Target, YhcG N-terminal domain-containing protein (possibly a single domain of it): MKKTEKENYLMNKPMENRDIFKEISGLIEQARRKVAAAINDEMVVLYWNIGKTIKEEIMKADRAEYGRQIVQSLTAQLVPRYGRGFSVQNLWHMVKFYEVYPILSAVRREFSVQTAHLKLDAKN

Starting design, a 66-residue minibinder: ESLFRRLKEAIARGDMSAVRRLVKEARSSSPEEKILVKILILAFYPKREQYGLDMSDDEFEEILAI

Computed backbone of the complex, before any changes:
Amino acid sequence: MKKTEKENYLMNKPMENRDIFKEISGLIEQARRKVAAAINDEMVVLYWNIGKTIKEEIMKADRAEYGRQIVQSLTAQLVPRYGRGFSVQNLWHMVKFYEVYPILSAVRREFSVQTAHLKLDAKN
Amino acid sequence: ESLFRRLKEAIARGDMSAVRRLVKEARSSSPEEKILVKILILAFYPKREQYGLDMSDDEFEEILAI
């Protein structure tokens, strides 16, 4: 099928009072994004816990070099398994994240997705 | 509405234009808000294609440096 025929088909589609295709497509995309956002909210909690774990380990020692060694060792083991999201710089961001927000419930409130679910309940 | 929440919503709808604008706004935000922005971007960047975000590696690193 030529590119022009595909474009002509889409341009010649009858105008509807209610464009059901666009409406349904929007519902599908919104749902996909909400699922992805929920997964990433759990990743944020993971990052907080990683930062906490590293910080607590560093605080056991009285040496800045120990902290660098811990983070470098962790990156060397985590990146091959879980990807570049656990680079040295990113682990330090997680430590800083924990330092700034040391209470997990506050983190959950800041990062919780206010899900505007498509309401099956018309109460609204 | 907080800058962080507005950024979450822009990411969720795949609006890279809004993301860039909100990150620019974040440069003058508090250190607390900056780290939230950085962690949010860190969480979403590996899955940016699922969000329809056209964020380059260079933009990602720039955001993490604010």
């Amino acid at each position: 099928m030529k590119k022009t025929e595909k474009e002509n088909y889409l341009m010649n589609k009858p105008m509807e009072n209610r464009d059901i295709f666009k409406e349904i497509s929007g519902l599908i995309e919104q749902a996909r994004r909400k699922v992805a956002a929920a997964i990433n909210d759990e990743m944020v909690v993971l990052y907080w816990n990683i930062g906490k774990t590293i910080k607590e380990e560093i605080m056991k020692a009285d040496r800045a070099e120990y902290g660098r060694q811990i983070v470098q060792s962790l990156t060397a083991q985590l990146v091959p398994r879980y990807g570049r999201g656990f680079s040295v710089q990113n682990l330090w961001h997680m430590v800083k994240f924990y330092e700034v927000y040391p209470i997990l419930s506050a983190v959950r409130r800041e990062f919780s997705v206010q899900t505007a679910h498509l309401k099956l309940d018309a109460k609204n | 509405e907080s800058l962080f929440r507005r950024l979450k919503e822009a990411i969720a709808r795949g609006d890279m234009s809004a993301v860039r604008r909100l990150v620019k706004e974040a440069r003058s935000s508090s250190p607390e808000e900056k780290i939230l922005v950085k962690i949010l971007i860190l969480a979403f960047y590996p899955k940016r294609e699922q969000y329809g975000l056209d964020m380059s590696d260079d933009e990602f690193e720039e955001i993490l440096a604010i």

The site was a largely helical surface of the target. In the starting complex, binder helix 3 laid Glu32, Ile35, Leu36, Lys38, Ile39, Leu40 and Leu42 against a patch comprising target Val44, Tyr47, Asn90, His93, Lys96, Phe97, Val100, Tyr101 and Phe111. From binder helix 1, Phe4 and Lys8 reached target Glu110, Phe111 and Asp41. The binder's loop residue Tyr51 met target Ala36 and Asn40, and Leu64 in helix 4 rested on target His93.

All structures and binding outcomes described here were computed, not measured. Each variant was built on, and compared with, the incumbent, meaning the best design up to that point.

## Variant 1: Glu32Val

Glu32Val, in binder helix 3, was predicted to bind more weakly. The glutamate had packed against target Val100, but the valine variant could not be placed reliably on the target. Although valine might seem a natural partner for Val100, it is shorter and less favorable in a helix, and either property could have mattered. The starting design remained the incumbent.

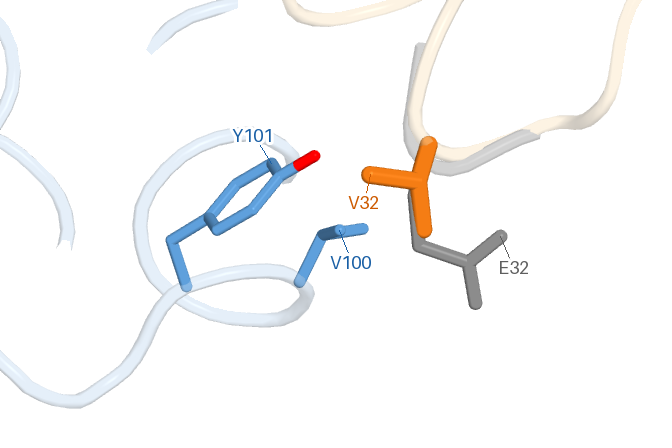
Glu32Val overlaid on the earlier pose near target Val100 and Tyr101, with the old side chain gray, the new one orange and target residues blue. Dashes in these pictures mark polar contacts in a single prediction; the text follows the consensus of the predictions, so the two can differ.

## Variant 2: Lys8Arg

Lys8Arg, in helix 1, left computed binding essentially unchanged. Like lysine, arginine formed a salt bridge with target Asp41 and a hydrogen bond to the backbone of target Phe111. It also packed against Phe111, without evident benefit. Either long, positively charged side chain appeared adequate, and Lys8 was retained.

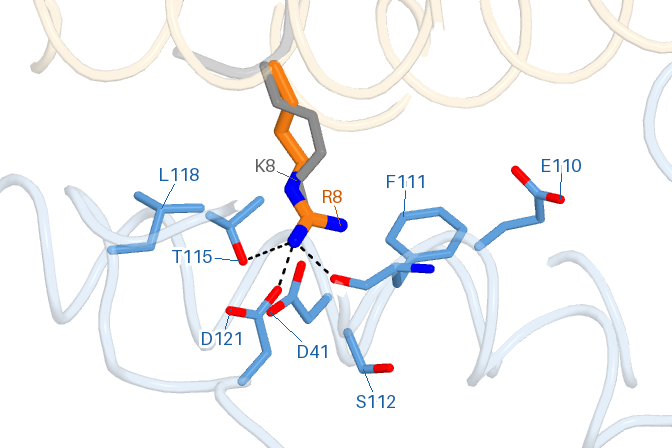
Lys8Arg with nearby target residues, including Asp41, Glu110, Phe111 and Ser112.

## Variant 3: Phe44Lys

The helix 3 substitution Phe44Lys was expected to reduce affinity. The phenylalanine had only grazed target Asn40, yet its replacement left the binding arrangement uncertain. So marginal a contact did not explain the result; the ring may instead have supported the binder's own fold. The substitution was discarded.

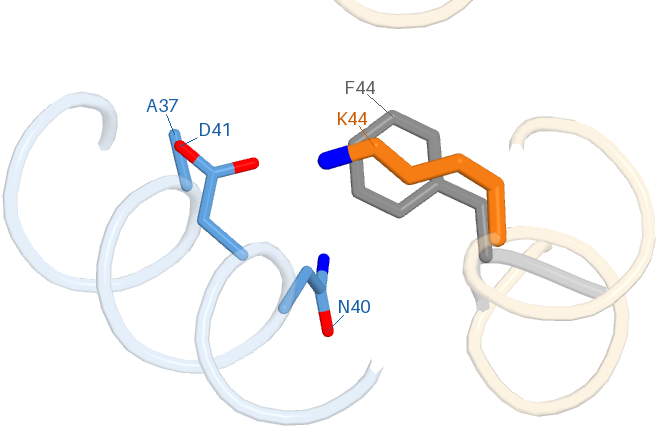
Phe44Lys beside target Ala37, Asn40 and Asp41.

## Variant 4: Ile35Val and Ala43Arg

With Ile35Val and Ala43Arg together in helix 3, computed binding fell sharply. Binder Ile35 had packed against target Lys96, Phe97 and Val100, while Ala43 lay just within reach of target Asn40, Met43, Val44 and Tyr47. No dependable complex emerged. Valine may have underfilled the first position, or arginine may have crowded the second, but the effects could not be separated. Neither was kept.

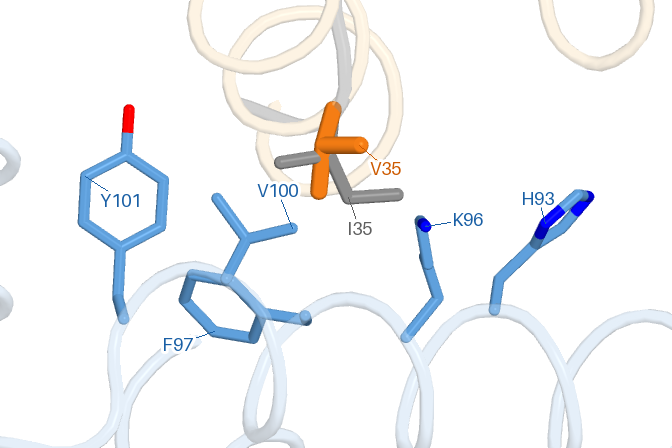
Ile35Val overlaid on the earlier pose, with target His93, Lys96, Phe97, Val100 and Tyr101.

## Variant 5: Leu64Met

The variant carrying Leu64Met, in helix 4, was predicted to bind more tightly. Leucine had packed against target His93, whereas the methionine residue hydrogen-bonded to it through its own backbone. The flexible, unbranched side chain may have let the end of the helix settle into a position suited to that bond. Although binder Leu40 lost its packing against target Phe111, this variant became the incumbent.

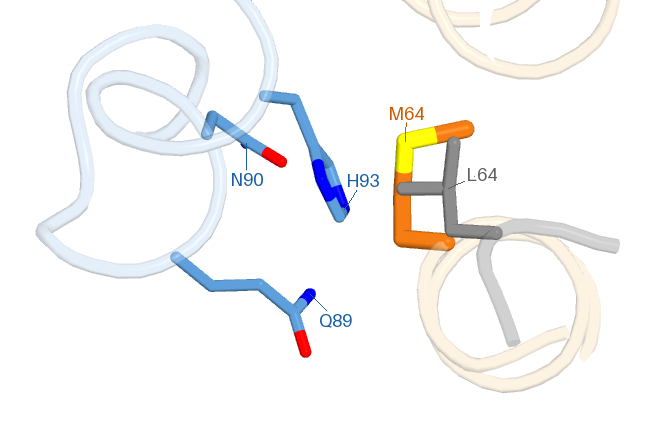
Leu64Met beside target Gln89, Asn90 and His93.

## Variant 6: Lys38Thr and Leu42Thr

Lys38Thr combined with Leu42Thr, both in helix 3, was expected to reduce affinity greatly. Binder Lys38 had rested on target His93, and Leu42 on target Tyr47, Gly85 and Asn90. The variant's placement was too uncertain to assign new contacts. Threonine is short, polar and branched at the beta carbon, so the pair plausibly removed packing surface and weakened the helix, in unknown shares. The incumbent stood.

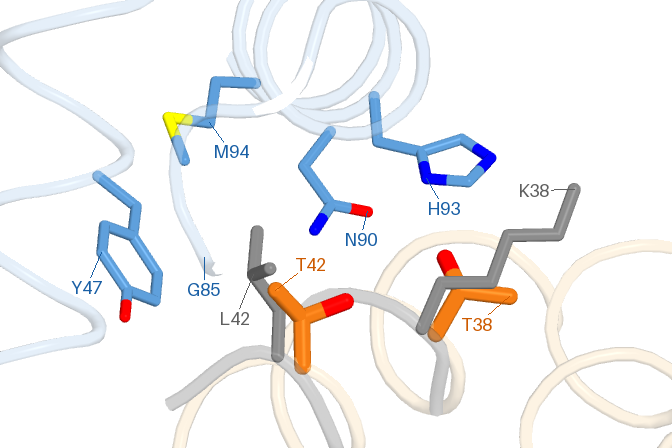
Lys38Thr and Leu42Thr with target Tyr47, Gly85, Asn90, His93 and Met94.

## Variant 7: Arg13Glu and Ile35Tyr

Computed binding dropped steeply with Arg13Glu in helix 1 and Ile35Tyr in helix 3. Binder Arg13 had scarcely contacted target Arg33, while Ile35 sat among target His93, Lys96, Phe97 and Val100. The variant gave no trustworthy arrangement. A rigid aromatic ring may have been too large for the space at position 35, though the charge reversal could also have contributed. Both substitutions were dropped.

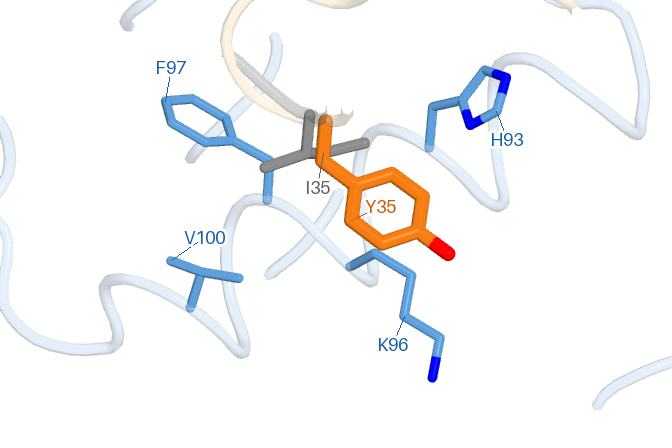
Ile35Tyr among target His93, Lys96, Phe97 and Val100.

## Variant 8: Phe4Leu

Phe4Leu, in helix 1, was expected to enhance affinity. Leucine packed against target Glu110 and Phe111, as phenylalanine had. Elsewhere, binder Leu40 regained contact with Phe111, and binder Ile35 lost contact with target Val100. The smaller hydrophobic side chain may have allowed the binder to seat more closely around Phe111. This variant replaced the incumbent, carrying Leu4 and Met64 forward.

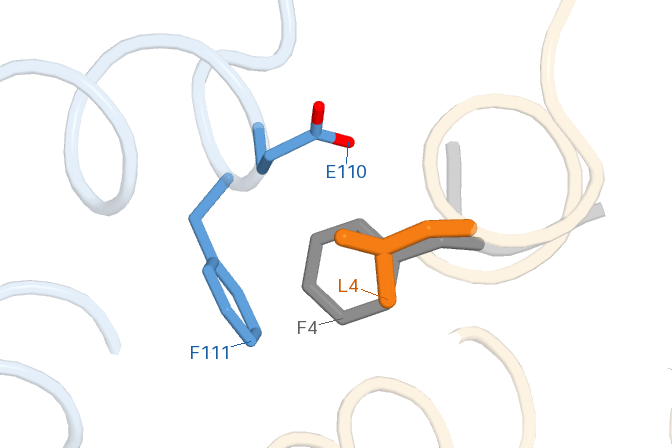
Phe4Leu against target Glu110 and Phe111.

## Variant 9: Leu42Ile and Ala43Leu

The adjacent helix 3 substitutions Leu42Ile and Ala43Leu gave a variant predicted to bind much more weakly. In the incumbent, Leu42 packed against target Tyr47, Gly85 and Asn90 and hydrogen-bonded to Tyr47 through its own backbone, while Ala43 packed against target Asn40. The new complex could not be modelled with confidence. Branching nearer the backbone at 42, or added bulk at 43, may have obstructed this close approach. Neither substitution was adopted.

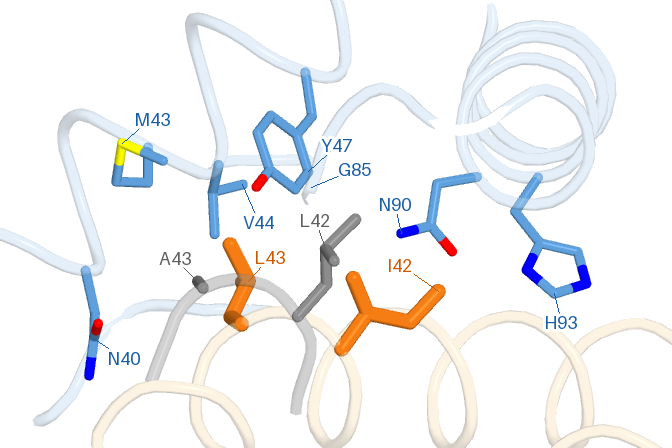
Leu42Ile and Ala43Leu with surrounding target residues, including Asn40, Val44, Tyr47 and Asn90.

## Variant 10: Met64His

Met64His, in helix 4, lowered computed binding. In place of methionine's backbone hydrogen bond to target His93, histidine hydrogen-bonded to target Gln89 and His93 and packed against Gln89. Binder Glu61 also gained a salt bridge with target Arg84. The contacts alone did not explain the decline, although polar groups must shed water to pair up, so added hydrogen bonds need not bring a net gain. Met64 was retained.

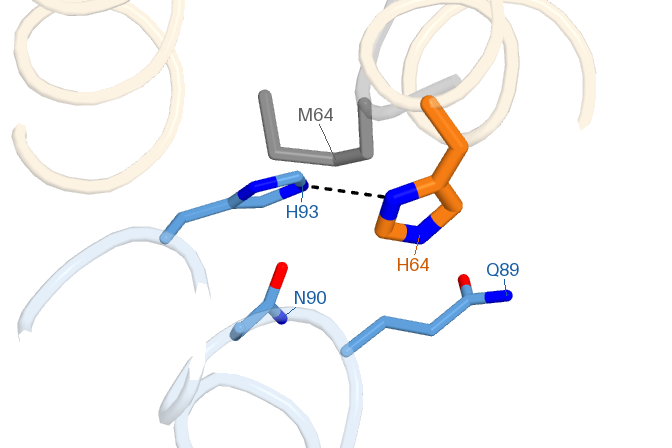
Met64His beside target Gln89, Asn90 and His93.

## Variant 11: Leu42Gln and Met64Ile

Leu42Gln in helix 3, paired with Met64Ile in helix 4, was expected to reduce affinity substantially. Glutamine still packed against target Tyr47 and Asn90 and added packing and a hydrogen bond with His93, but the Gly85 contact and the backbone bond to Tyr47 disappeared. Isoleucine packed against target Gln89 and His93 without methionine's backbone bond. Losing these bonds, or partly burying a polar amide, may have outweighed the new contacts. The incumbent was unchanged.

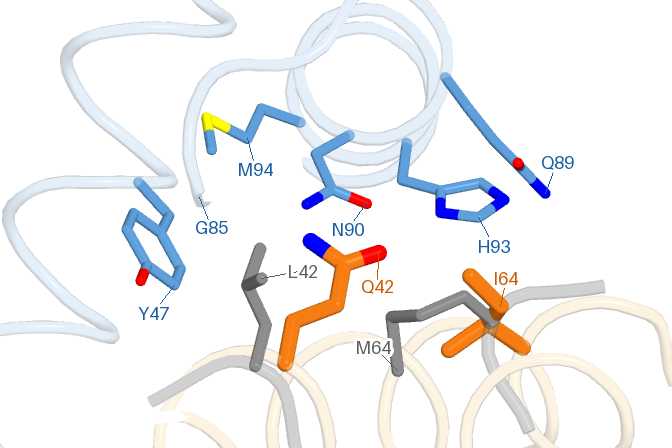
Leu42Gln and Met64Ile with nearby target residues, including Tyr47, Gln89, Asn90 and His93.

## Variant 12: Ile35Leu and Leu40Gln

Computed binding went up with Ile35Leu and Leu40Gln, both in helix 3. Isoleucine had packed against target Lys96 and Phe97, whereas leucine contacted His93, Lys96 and Val100. Binder Gln40 preserved the packing against target Phe111 and added a hydrogen bond to target Asn40.

Elsewhere, binder Glu32 gained a hydrogen bond to target Tyr101, binder Ile39 packed against target His93, and binder Asp57 met target Arg84, while binder Ala43 lost contact with Asn40. Leucine's shape and glutamine's polar tip were both plausible contributors, but neither was tested alone. The pair entered the new incumbent.

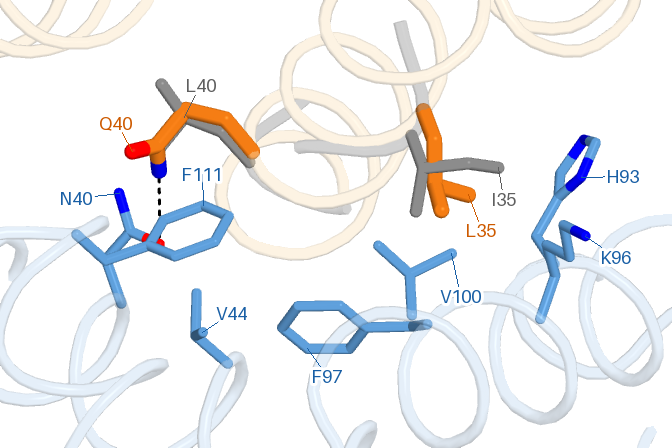
Ile35Leu and Leu40Gln with nearby target residues, including Asn40, His93, Lys96, Val100 and Phe111.

## Variant 13: Gln50His and Glu61Arg

With Gln50His in the loop after helix 3 and Glu61Arg in helix 4, the binder was predicted to bind far more weakly. Gln50 had lightly brushed target Arg32 and Ala36, and Glu61 had formed a salt bridge with target Arg84. The binder adopted a different pose, in which neither new residue held a stable target contact. Turning attraction to Arg84 into repulsion was a likely cause, though a role for histidine could not be excluded. The pair was rejected.

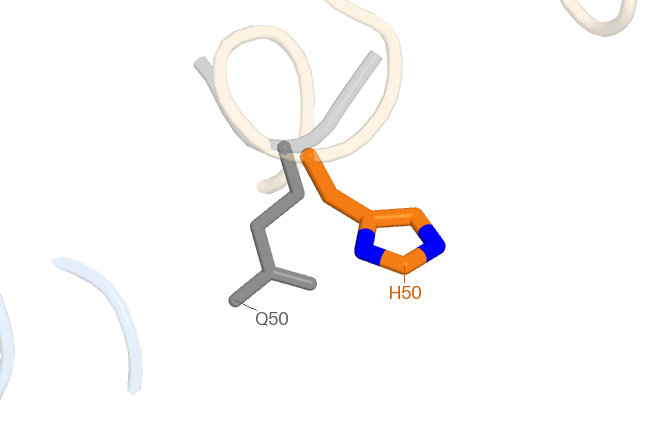
Gln50His with the old binder overlaid on the new pose, and no target residue near enough to be drawn.

## Variant 14: Arg5Gln and Lys47Arg

Arg5Gln in helix 1, together with Lys47Arg in the loop, was expected to enhance affinity. Binder Arg5 had made no persistent target contact, and glutamine only skimmed target Ser112. Binder Arg47 packed against target Ile39, as lysine had. The hydrogen bonds from binder Glu32 to target Tyr101 and from binder Gln40 to target Asn40 were both lost, suggesting that neither was essential. The contacts offered no clear explanation for the gain. This variant became the incumbent.

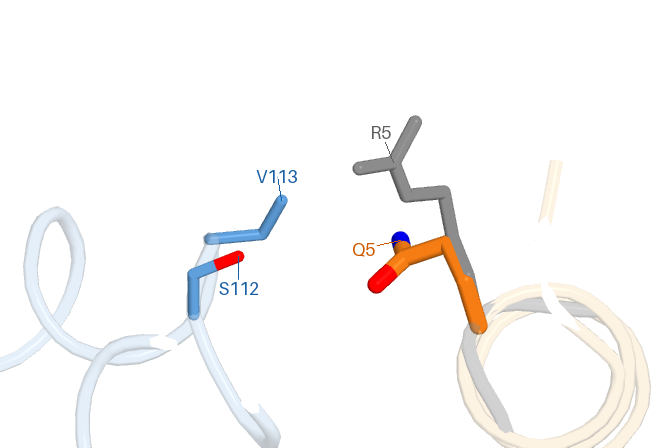
Arg5Gln near target Ser112 and Val113.

## Variant 15: Leu42Tyr

Leu42Tyr, in helix 3, produced a large fall in computed binding. Tyrosine packed against target Tyr47 and Asn90 and hydrogen-bonded to Asn90, but lacked leucine's Gly85 contact and backbone bond to Tyr47. Binder Asp57, Phe60 and Glu61 all lost their contacts with target Arg84, including the Glu61 salt bridge. The bulky ring may have displaced helix 4 from that part of the site. Leu42 was retained.

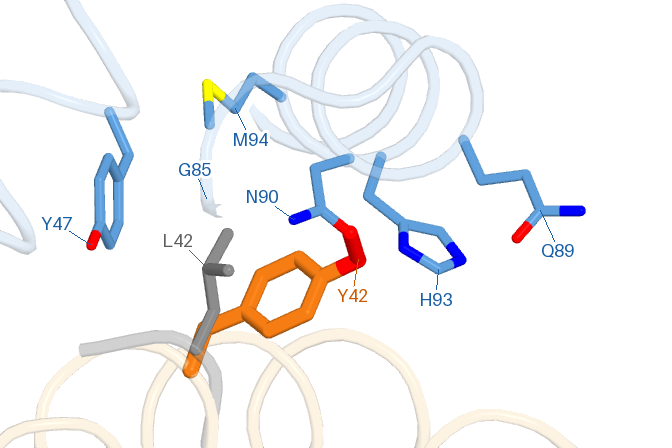
Leu42Tyr among target Tyr47, Gly85, Gln89, Asn90, His93 and Met94.

## Variant 16: Pro31Glu and Leu42Met

Pro31Glu and Leu42Met, both in helix 3, left predicted affinity about the same. Neither residue at position 31 contacted the target consistently. Methionine preserved the backbone bond to target Tyr47 and the packing against Tyr47 and Asn90, exchanging Gly85 for His93. Binder Glu32 regained its hydrogen bond to target Tyr101, while binder Gln50 lost packing against target Ala36. A flexible hydrophobic chain thus appeared able to stand in for leucine, at least alongside Pro31Glu. The incumbent was kept.

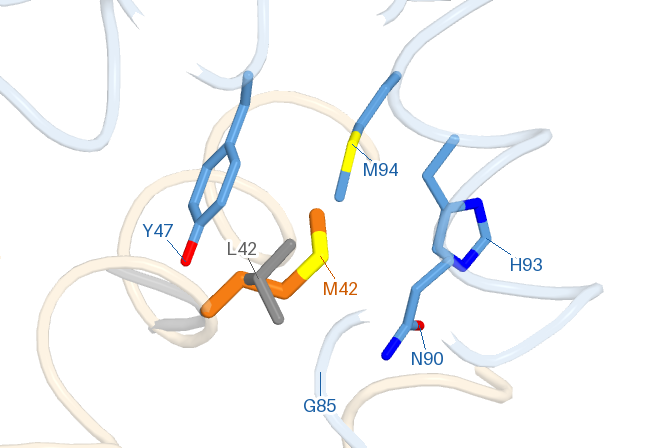
Leu42Met among target Tyr47, Gly85, Asn90, His93 and Met94.

## Final design

The best design overall was variant 14: ESLLQRLKEAIARGDMSAVRRLVKEARSSSPEEKLLVKIQILAFYPRREQYGLDMSDDEFEEIMAI

It carried Phe4Leu, Arg5Gln, Ile35Leu, Leu40Gln, Lys47Arg and Leu64Met. Its interface was modelled with confidence, and it was predicted to bind far more tightly than the starting design.

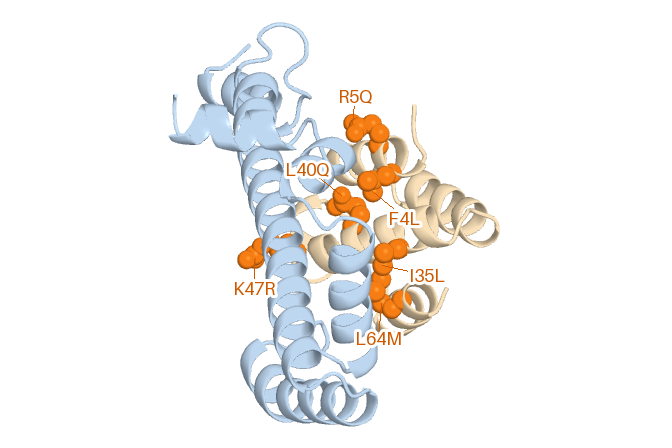
The final complex, with the target pale blue, the binder pale orange and side chains that differ from the start shown as orange spheres.

The predictions favored a central helix presenting medium-sized aliphatic side chains. Binder Leu35, Leu36 and Ile39 together covered target Val44, His93, Lys96, Phe97, Val100, Tyr101 and Phe111. Position 42 suited leucine or, apparently, methionine, both of which kept the backbone bond to target Tyr47. Leucine was preferred to phenylalanine at binder position 4, and methionine to leucine or histidine at 64.

Around this core, the favored designs placed lysine or arginine at binder position 8, facing target Asp41, and acidic residues at 57 and 61, facing target Arg84. Binder Tyr51, never varied, hydrogen-bonded to target Arg33, Ala36 and Ala37. Gln5, Leu35, Gln40 and Arg47 were supported only as members of pairs.

The predictions argued most directly against tyrosine at binder position 42, and also against valine at 32 and lysine at 44. Paired substitutions suggested, less certainly, avoiding polar or beta-branched residues at 42, threonine at 38, valine or tyrosine at 35, anything bulky in place of Ala43, and positive charge at 61. Overall, they favored side chains that fitted the available space over those that merely added hydrogen bonds.